Mutating a minibinder against a Flavobacterium columnare plasmid stabilization system protein

The starting design is a helical minibinder of 89 residues: MSKRKKEARKVAEELLEAWEELKEEGVESIQEAVEYMDEVEEELREKYPSVKPSTIEYGVDLYIIAYILGDESQLDALLEEMEEFEEEQ

Its target is a plasmid stabilization system protein from Flavobacterium columnare: MKNFKLVIKSNAQLDLKENINWYNQQKKGLGKTFYAYVKKKAKQLQNYPYSAENRYLDIRTAVIEKFPYMLHYIVDYNNKTIIILAVLHTSKNPDTHYIK

Here is the predicted structure of the unmutated complex.
């Protein structure tokens, strides 16, 4: 089975930049560690697109290992694409209507 | 310097060259940078089989972080960090 393609929407790109910067301010190298676990989860989703819980309509949330963050994504099955909408702290109440 | 360490240094040098090419082409998104680097990573694994795949992935991760942050200073010690990573494994 071929891997799904990955698309990271602009809001998710901003989330990554902010999260990496924040972790680097806490400890040298921690942003890299955070990114490594985000990458690991994204690759898992490319192989197993439906493995995470469906929370809202078509939006799924996947826990990032070792960090209190989740990937919010949708699956475009027809195009074999995982679309990452946001990378948010688990305590935040995401308004899925703003994730774009 | 061991063969693995010398080749890890060459991998880091090729990643720095790929970085200069990325700046020249003006890649516009993280997914484009990741797709580009997935191809570079695959080529480097074939070219330098004595270097552990995890070391190449480490260097690629630093590259992508530099891109995400818009901060190439993340690459200032790339050669040294990759050599140390290879030794730790």
């Amino acid at each position: 089975m071929k891997n799904f393609k990955l698309v990271i929407k602009s809001n998710a790109q901003l989330d990554l930049k902010e999260n990496i910067n924040w972790y680097n301010q806490q400890k040298k190298g921690l942003g890299k560690t955070f990114y490594a676990y985000v990458k690991k989860k994204a690759k898992q989703l490319q192989n197993y697109p439906y493995s995470a819980e469906n929370r809202y309509l078509d939006i799924r949330t996947a826990v990032i290992e070792k960090f209190p963050y989740m990937l919010h994504y949708i699956v475009d099955y027809n195009n074999k694409t995982i679309i990452i909408l946001a990378v948010l702290h688990t305590s935040k109440n995401p308004d899925t209507h703003y994730i774009k | 310097m061991s063969k693995r360490k010398k080749e890890a240094r060459k991998v880091a040098e090729e990643l720095l060259e790929a970085w200069e090419e990325l700046k020249e082409e003006g890649v516009e998104s993280i997914q484009e940078a990741v797709e580009y680097m997935d191809e570079v990573e695959e080529e480097l694994r074939e070219k330098y089989p004595s270097v552990k795949p995890s070391t190449i992935e480490y260097g690629v991760d630093l590259y992508i972080i530099a891109y995400i942050l818009g901060d190439e200073s993340q690459l200032d010690a790339l050669l040294e960090e990759m050599e140390e990573f290879e030794e730790e494994q």

The binder's third helix supplies most of the interface. Its I64, I65 and I68 gather around target Y35, while I68 and L69 meet target I20, and I68 also reaches target K17. Binder Y58, L62 and I65 lie against target K32, and binder E57 and D61 form salt bridges with target K39. From the second helix, I30 touches target I8 and Q13, and Q31 rests on target V7 and hydrogen-bonds to the backbone of target I8.

All structures here are computed, and each verdict on binding is a prediction from the modeled interface, not a measurement. Each mutant is made from and compared with the working design, the best one so far.

What do E35V in the second helix and L69I in the third do together?

Result: The mutant ranks about level with the working design, and neither mutation is kept. Binder E35 only grazes target L6, and valine finds no lasting contact there. Isoleucine at 69 keeps leucine's contact with target I20 and adds target N21, suggesting that either aliphatic shape fits.

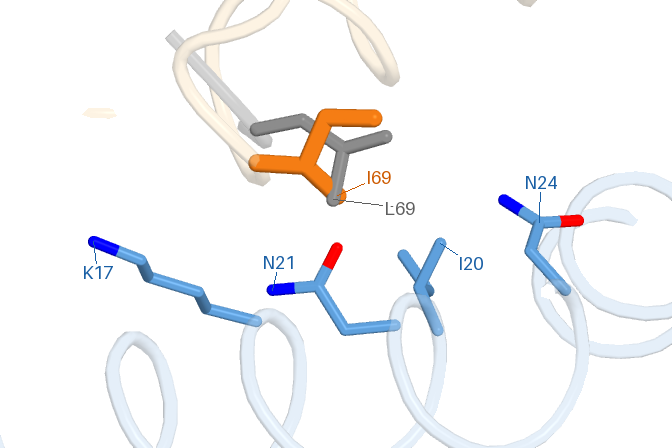
L69I is shown with target K17, I20, N21 and N24, with the old side chain in gray, the new one in orange and target residues in blue. Dashes in these pictures mark polar contacts in a single prediction; the text counts only contacts that most of the models share.

How does D61E, in the third helix, fare?

Result: It is predicted to impair binding severely. Aspartate lies against target Y35 and pairs with target K39, whereas the glutamate mutant cannot be placed reliably on the target. The charge is the same, so the extra methylene probably puts the carboxylate in an awkward position.

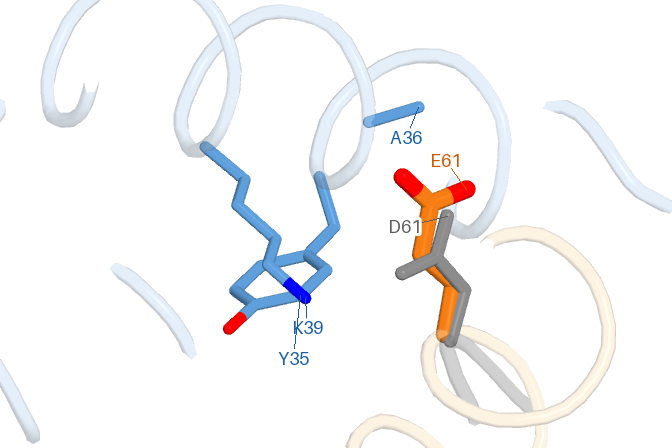
D61E is shown with target Y35, A36 and K39.

What happens with E41L, in the second helix?

Result: The mutant ranks lower and is dropped. Neither glutamate nor leucine holds a contact with the target in these models, so the contacts do not explain the loss. Removing a negative charge near a lysine-rich surface is one possible cause.

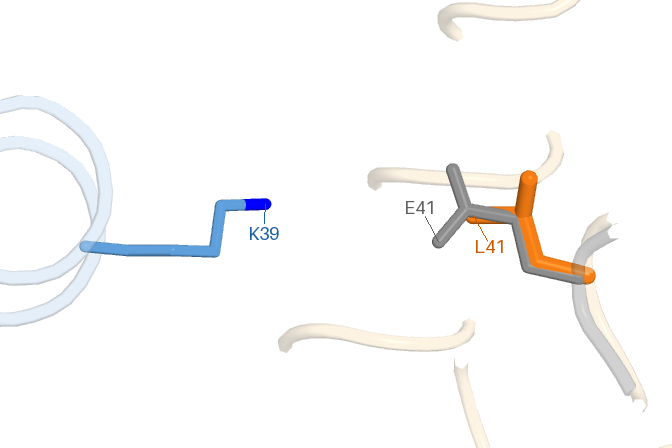
E41L is shown with target K39.

Does I65L, in the third helix, change the ranking?

Result: Yes, it ranks lower. Isoleucine sits against target K32 and Y35, but with leucine the binder's placement becomes uncertain. The two are equal in size and similarly hydrophobic, which points to shape: this site may prefer branching at the beta carbon, next to the backbone.

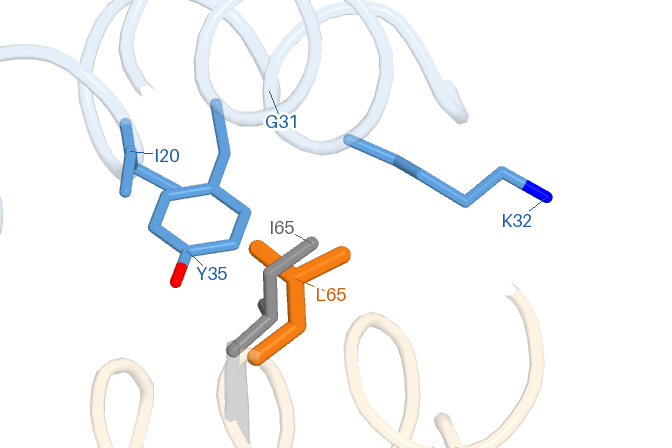
I65L is shown with target I20, G31, K32 and Y35.

What about L62Y, one turn earlier in that helix?

Result: The mutation is predicted to impair binding. Leucine lies along target K32, whose hydrocarbon stem offers a nonpolar surface beneath its charged tip. The tyrosine mutant gives no dependable model of the complex, perhaps because the ring is too bulky for this space.

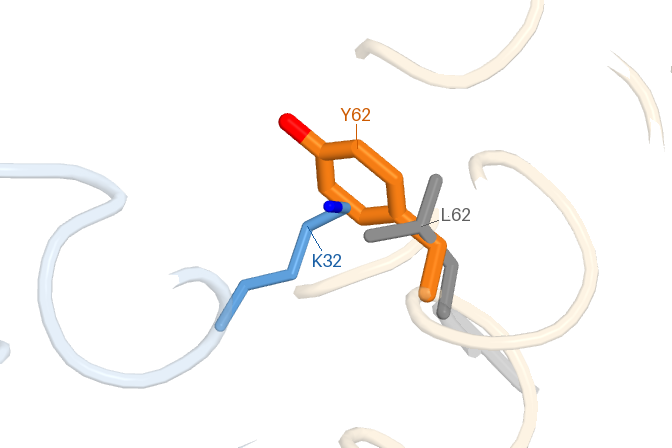
L62Y is shown with target K32.

How does the design respond to D61Q?

Result: It ranks far lower. Glutamine is longer than aspartate and has no charge for the salt bridge to target K39, and the mutant has no well-defined position on the target. Together with D61E, this suggests that the site beside target Y35 suits a short acid.

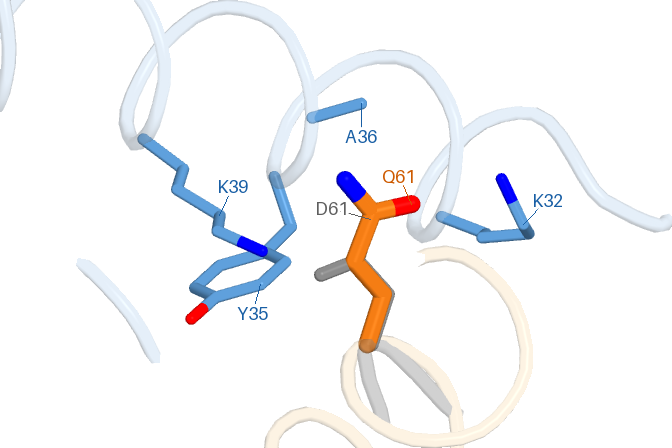
D61Q is laid onto the earlier design's pose, with target K32, Y35, A36 and K39.

What does E35M do in the second helix?

Result: Predicted binding is essentially unchanged, and the working design stays as it is. Glutamate's faint touch on target L6 gives way to a methionine with no consistent partner. As with valine earlier, a hydrophobic residue seems to gain nothing at this edge of the interface.

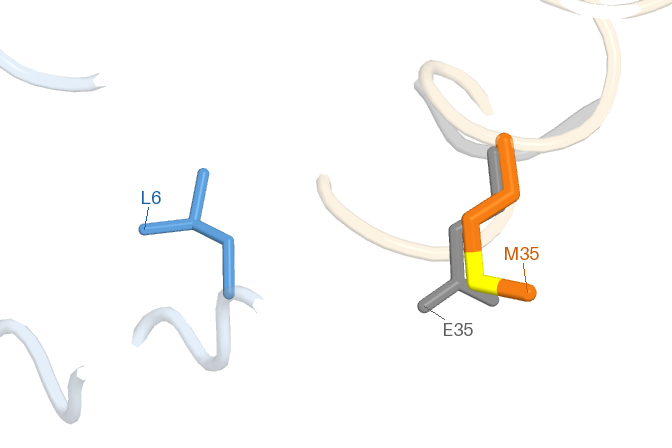
E35M is shown with target L6.

What follows from combining D61E and I65D in the third helix?

Result: The pair is predicted to impair binding greatly, and no trustworthy arrangement of the complex emerges. Binder D61 normally meets target Y35 and K39, and I65 meets target K32 and Y35. Burying an aspartate against that ring is probably costly, but D61E alone already ranks far lower, so the effect of I65D is unknown.

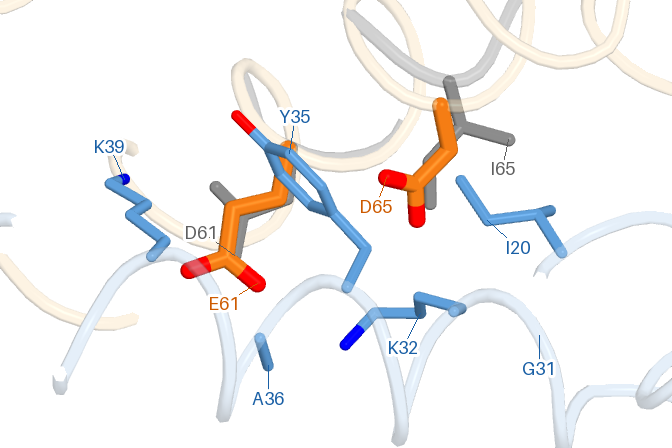
I65D and D61E are laid onto the earlier design's pose, with target I20, G31, K32, Y35, A36 and K39.

How do Q31M in the second helix and L62I in the third fare as a pair?

Result: The ranking hardly moves, and neither is carried forward. Methionine touches target L6 and I8, replacing glutamine's contact with target V7 and its hydrogen bond to the I8 backbone. Isoleucine at 62 still meets target K32, which also gains a salt bridge from binder E81. The gains and losses may cancel.

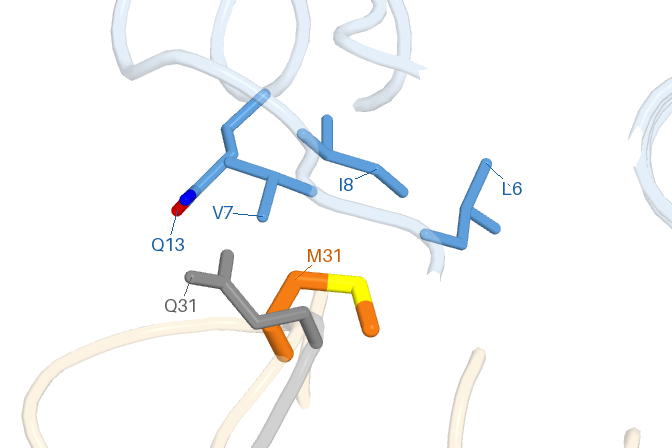
Q31M is shown with target L6, V7, I8 and Q13.

What is the effect of E57K with L69F, toward opposite ends of the third helix?

Result: This mutant ranks far lower. Binder E57 pairs with target K39 and L69 rests on target I20, but the new model is too uncertain to assign contacts. Lysine may repel target K39, and phenylalanine may crowd target I20. Either or both could be responsible.

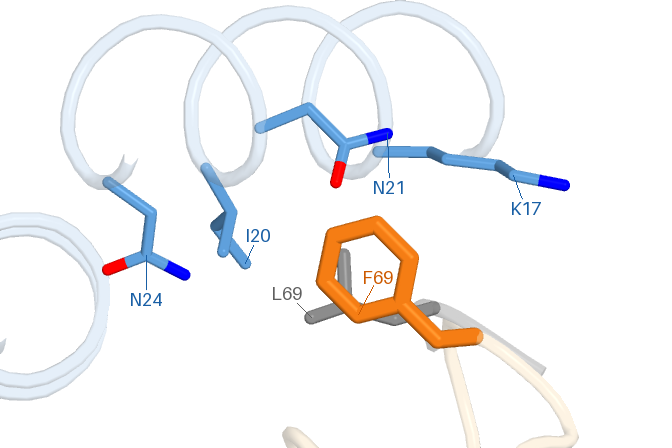
L69F is laid onto the earlier design's pose, with target K17, I20, N21 and N24.

And L69H on its own?

Result: It is predicted to impair binding sharply. Leucine gives target I20 a nonpolar partner, while with histidine the binder finds no convincing placement. Since the mutant carrying isoleucine here holds its rank, the site seems to prefer an aliphatic side chain to a polar ring.

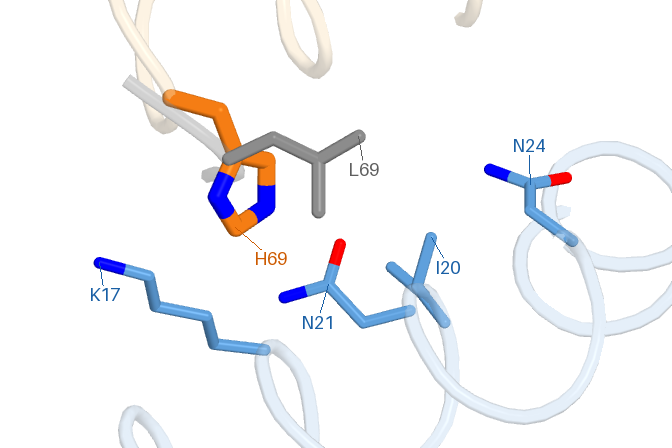
L69H is laid onto the earlier design's pose, with target K17, I20, N21 and N24.

What happens with I30L, in the second helix?

Result: It is predicted to improve binding and enters the working design. Leucine touches target I8 and Q13 just as isoleucine does, and elsewhere binder I65 now reaches target I20. The different branching may let the binder settle more snugly against the target.

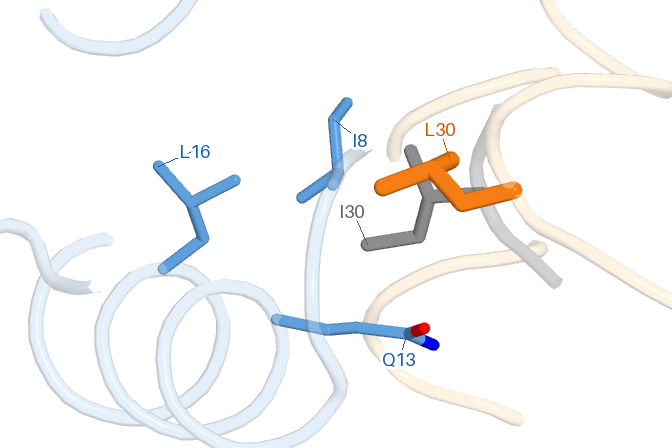
I30L is shown with target I8, Q13 and L16.

How does I65V fare in the design that now carries L30?

Result: The mutant ranks higher, and V65 is kept. Valine retains isoleucine's contacts with target I20, K32 and Y35, so the contacts alone do not account for the gain. It has the beta branch that leucine lacks, with less bulk than isoleucine, which may allow a closer fit.

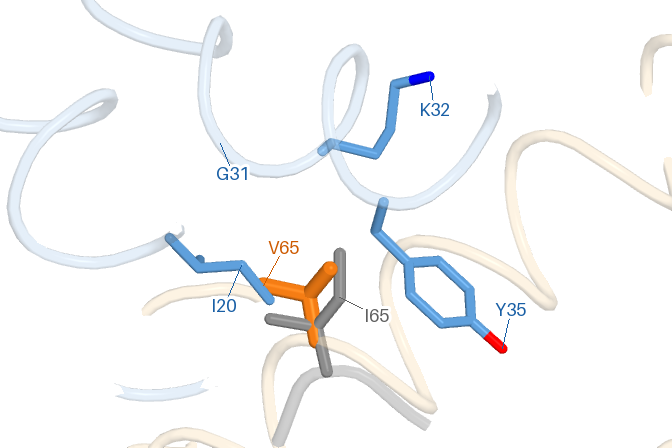
I65V is shown with target I20, G31, K32 and Y35.

What do D38T in the second helix and E57Q in the third do together?

Result: They rank far below the working design and are discarded. Binder D38 brushes target K2 and K43, while E57 lies against target K39 and forms a salt bridge with it. Neither neutral replacement keeps a stable contact. Weaker attraction to the target's lysines is a likely reason for the predicted loss, though the two mutations cannot be separated.

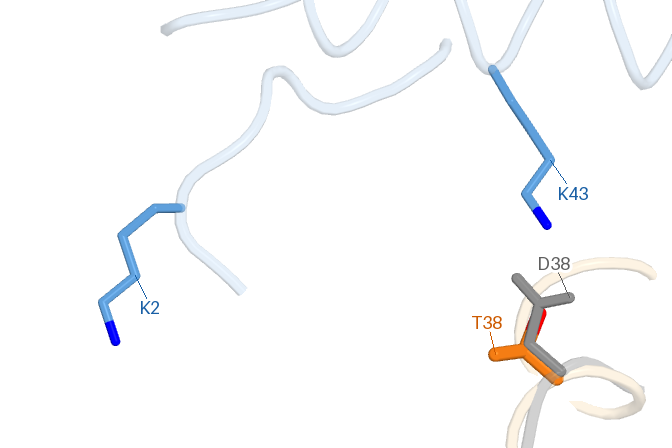
D38T is shown with target K2 and K43.

What about E57P with L62A, both in the third helix?

Result: Binding is predicted to be greatly impaired, and the binder's position is left unresolved. Proline removes the acid that pairs with target K39 and may distort the helix, while alanine offers target K32 much less surface than leucine does. Neither is tested alone.

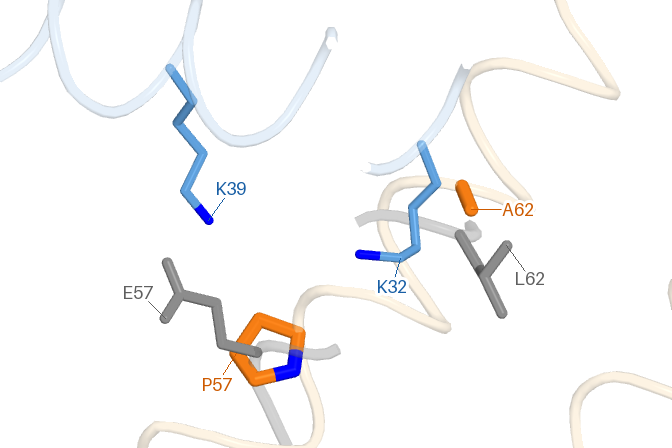
E57P and L62A are laid onto the earlier design's pose, with target K32 and K39.

How does the design respond to Q31N in the second helix and A77D in the fourth?

Result: The pair is predicted to improve binding, and both mutations are kept. In the working design, Q31 touches target V7 and by this stage hydrogen-bonds to the backbone of target L6. The shorter asparagine bonds to the backbone of target I8 and lies against both V7 and I8, although binder L30 loses its own contact with I8. Alanine at 77 has no regular partner, whereas aspartate forms a salt bridge with K28 in a target loop. The gain could come from either site or both.

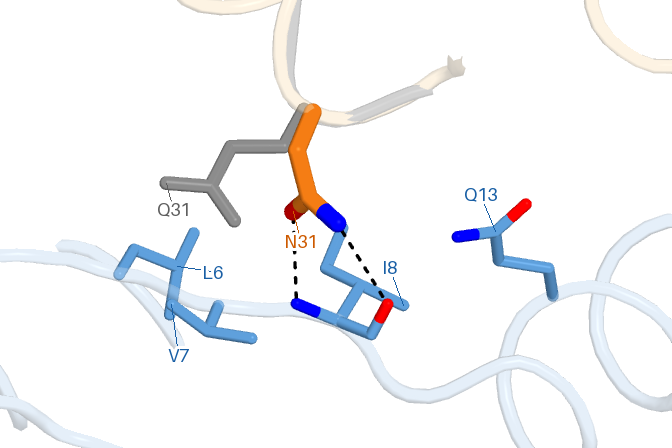
Q31N is shown with target L6, V7, I8 and Q13.

The best design overall carries I30L, Q31N, I65V and A77D: MSKRKKEARKVAEELLEAWEELKEEGVESLNEAVEYMDEVEEELREKYPSVKPSTIEYGVDLYIVAYILGDESQLDDLLEEMEEFEEEQ

It ranks far higher than the starting design, and its interface is predicted with confidence. In this model binder D38 forms a salt bridge with target K43, and binder E41 forms one with target K39, which may help explain the earlier result for E41L.

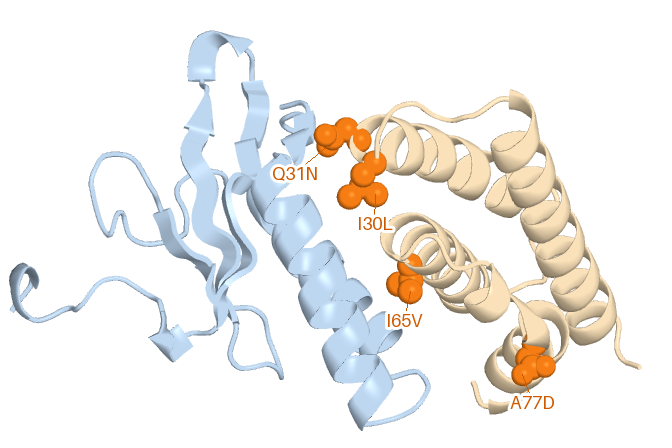
The whole final complex is shown with the target in pale blue, the binder in pale orange and the side chains that differ from the start as orange spheres.

Against this target, the predictions favor a binder helix with an aliphatic face covering target I20, Y35 and the stem of K32. Binder L62, I64, V65, I68 and L69 supply that face, with Y58 alongside, although 58, 64 and 68 are never varied. Position 65 does best with small, beta-branched valine. Near the target's strand, the favored design has leucine at 30 and, at 31, an amide that can hydrogen-bond to the backbone. Position 35 appears to matter little.

Around this core, the predictions favor acids facing the target's lysines: binder E41, E57 and D61 toward K39, D38 toward K43, and D77 toward K28. The evidence is clearest for aspartate at 61, while that for 31, 38, 57 and 77 comes only from paired mutations. The changes to avoid, by these predictions, are lengthening the side chain at 61, removing or reversing the acidic charges, placing leucine at 65, and putting rings at 62 or 69.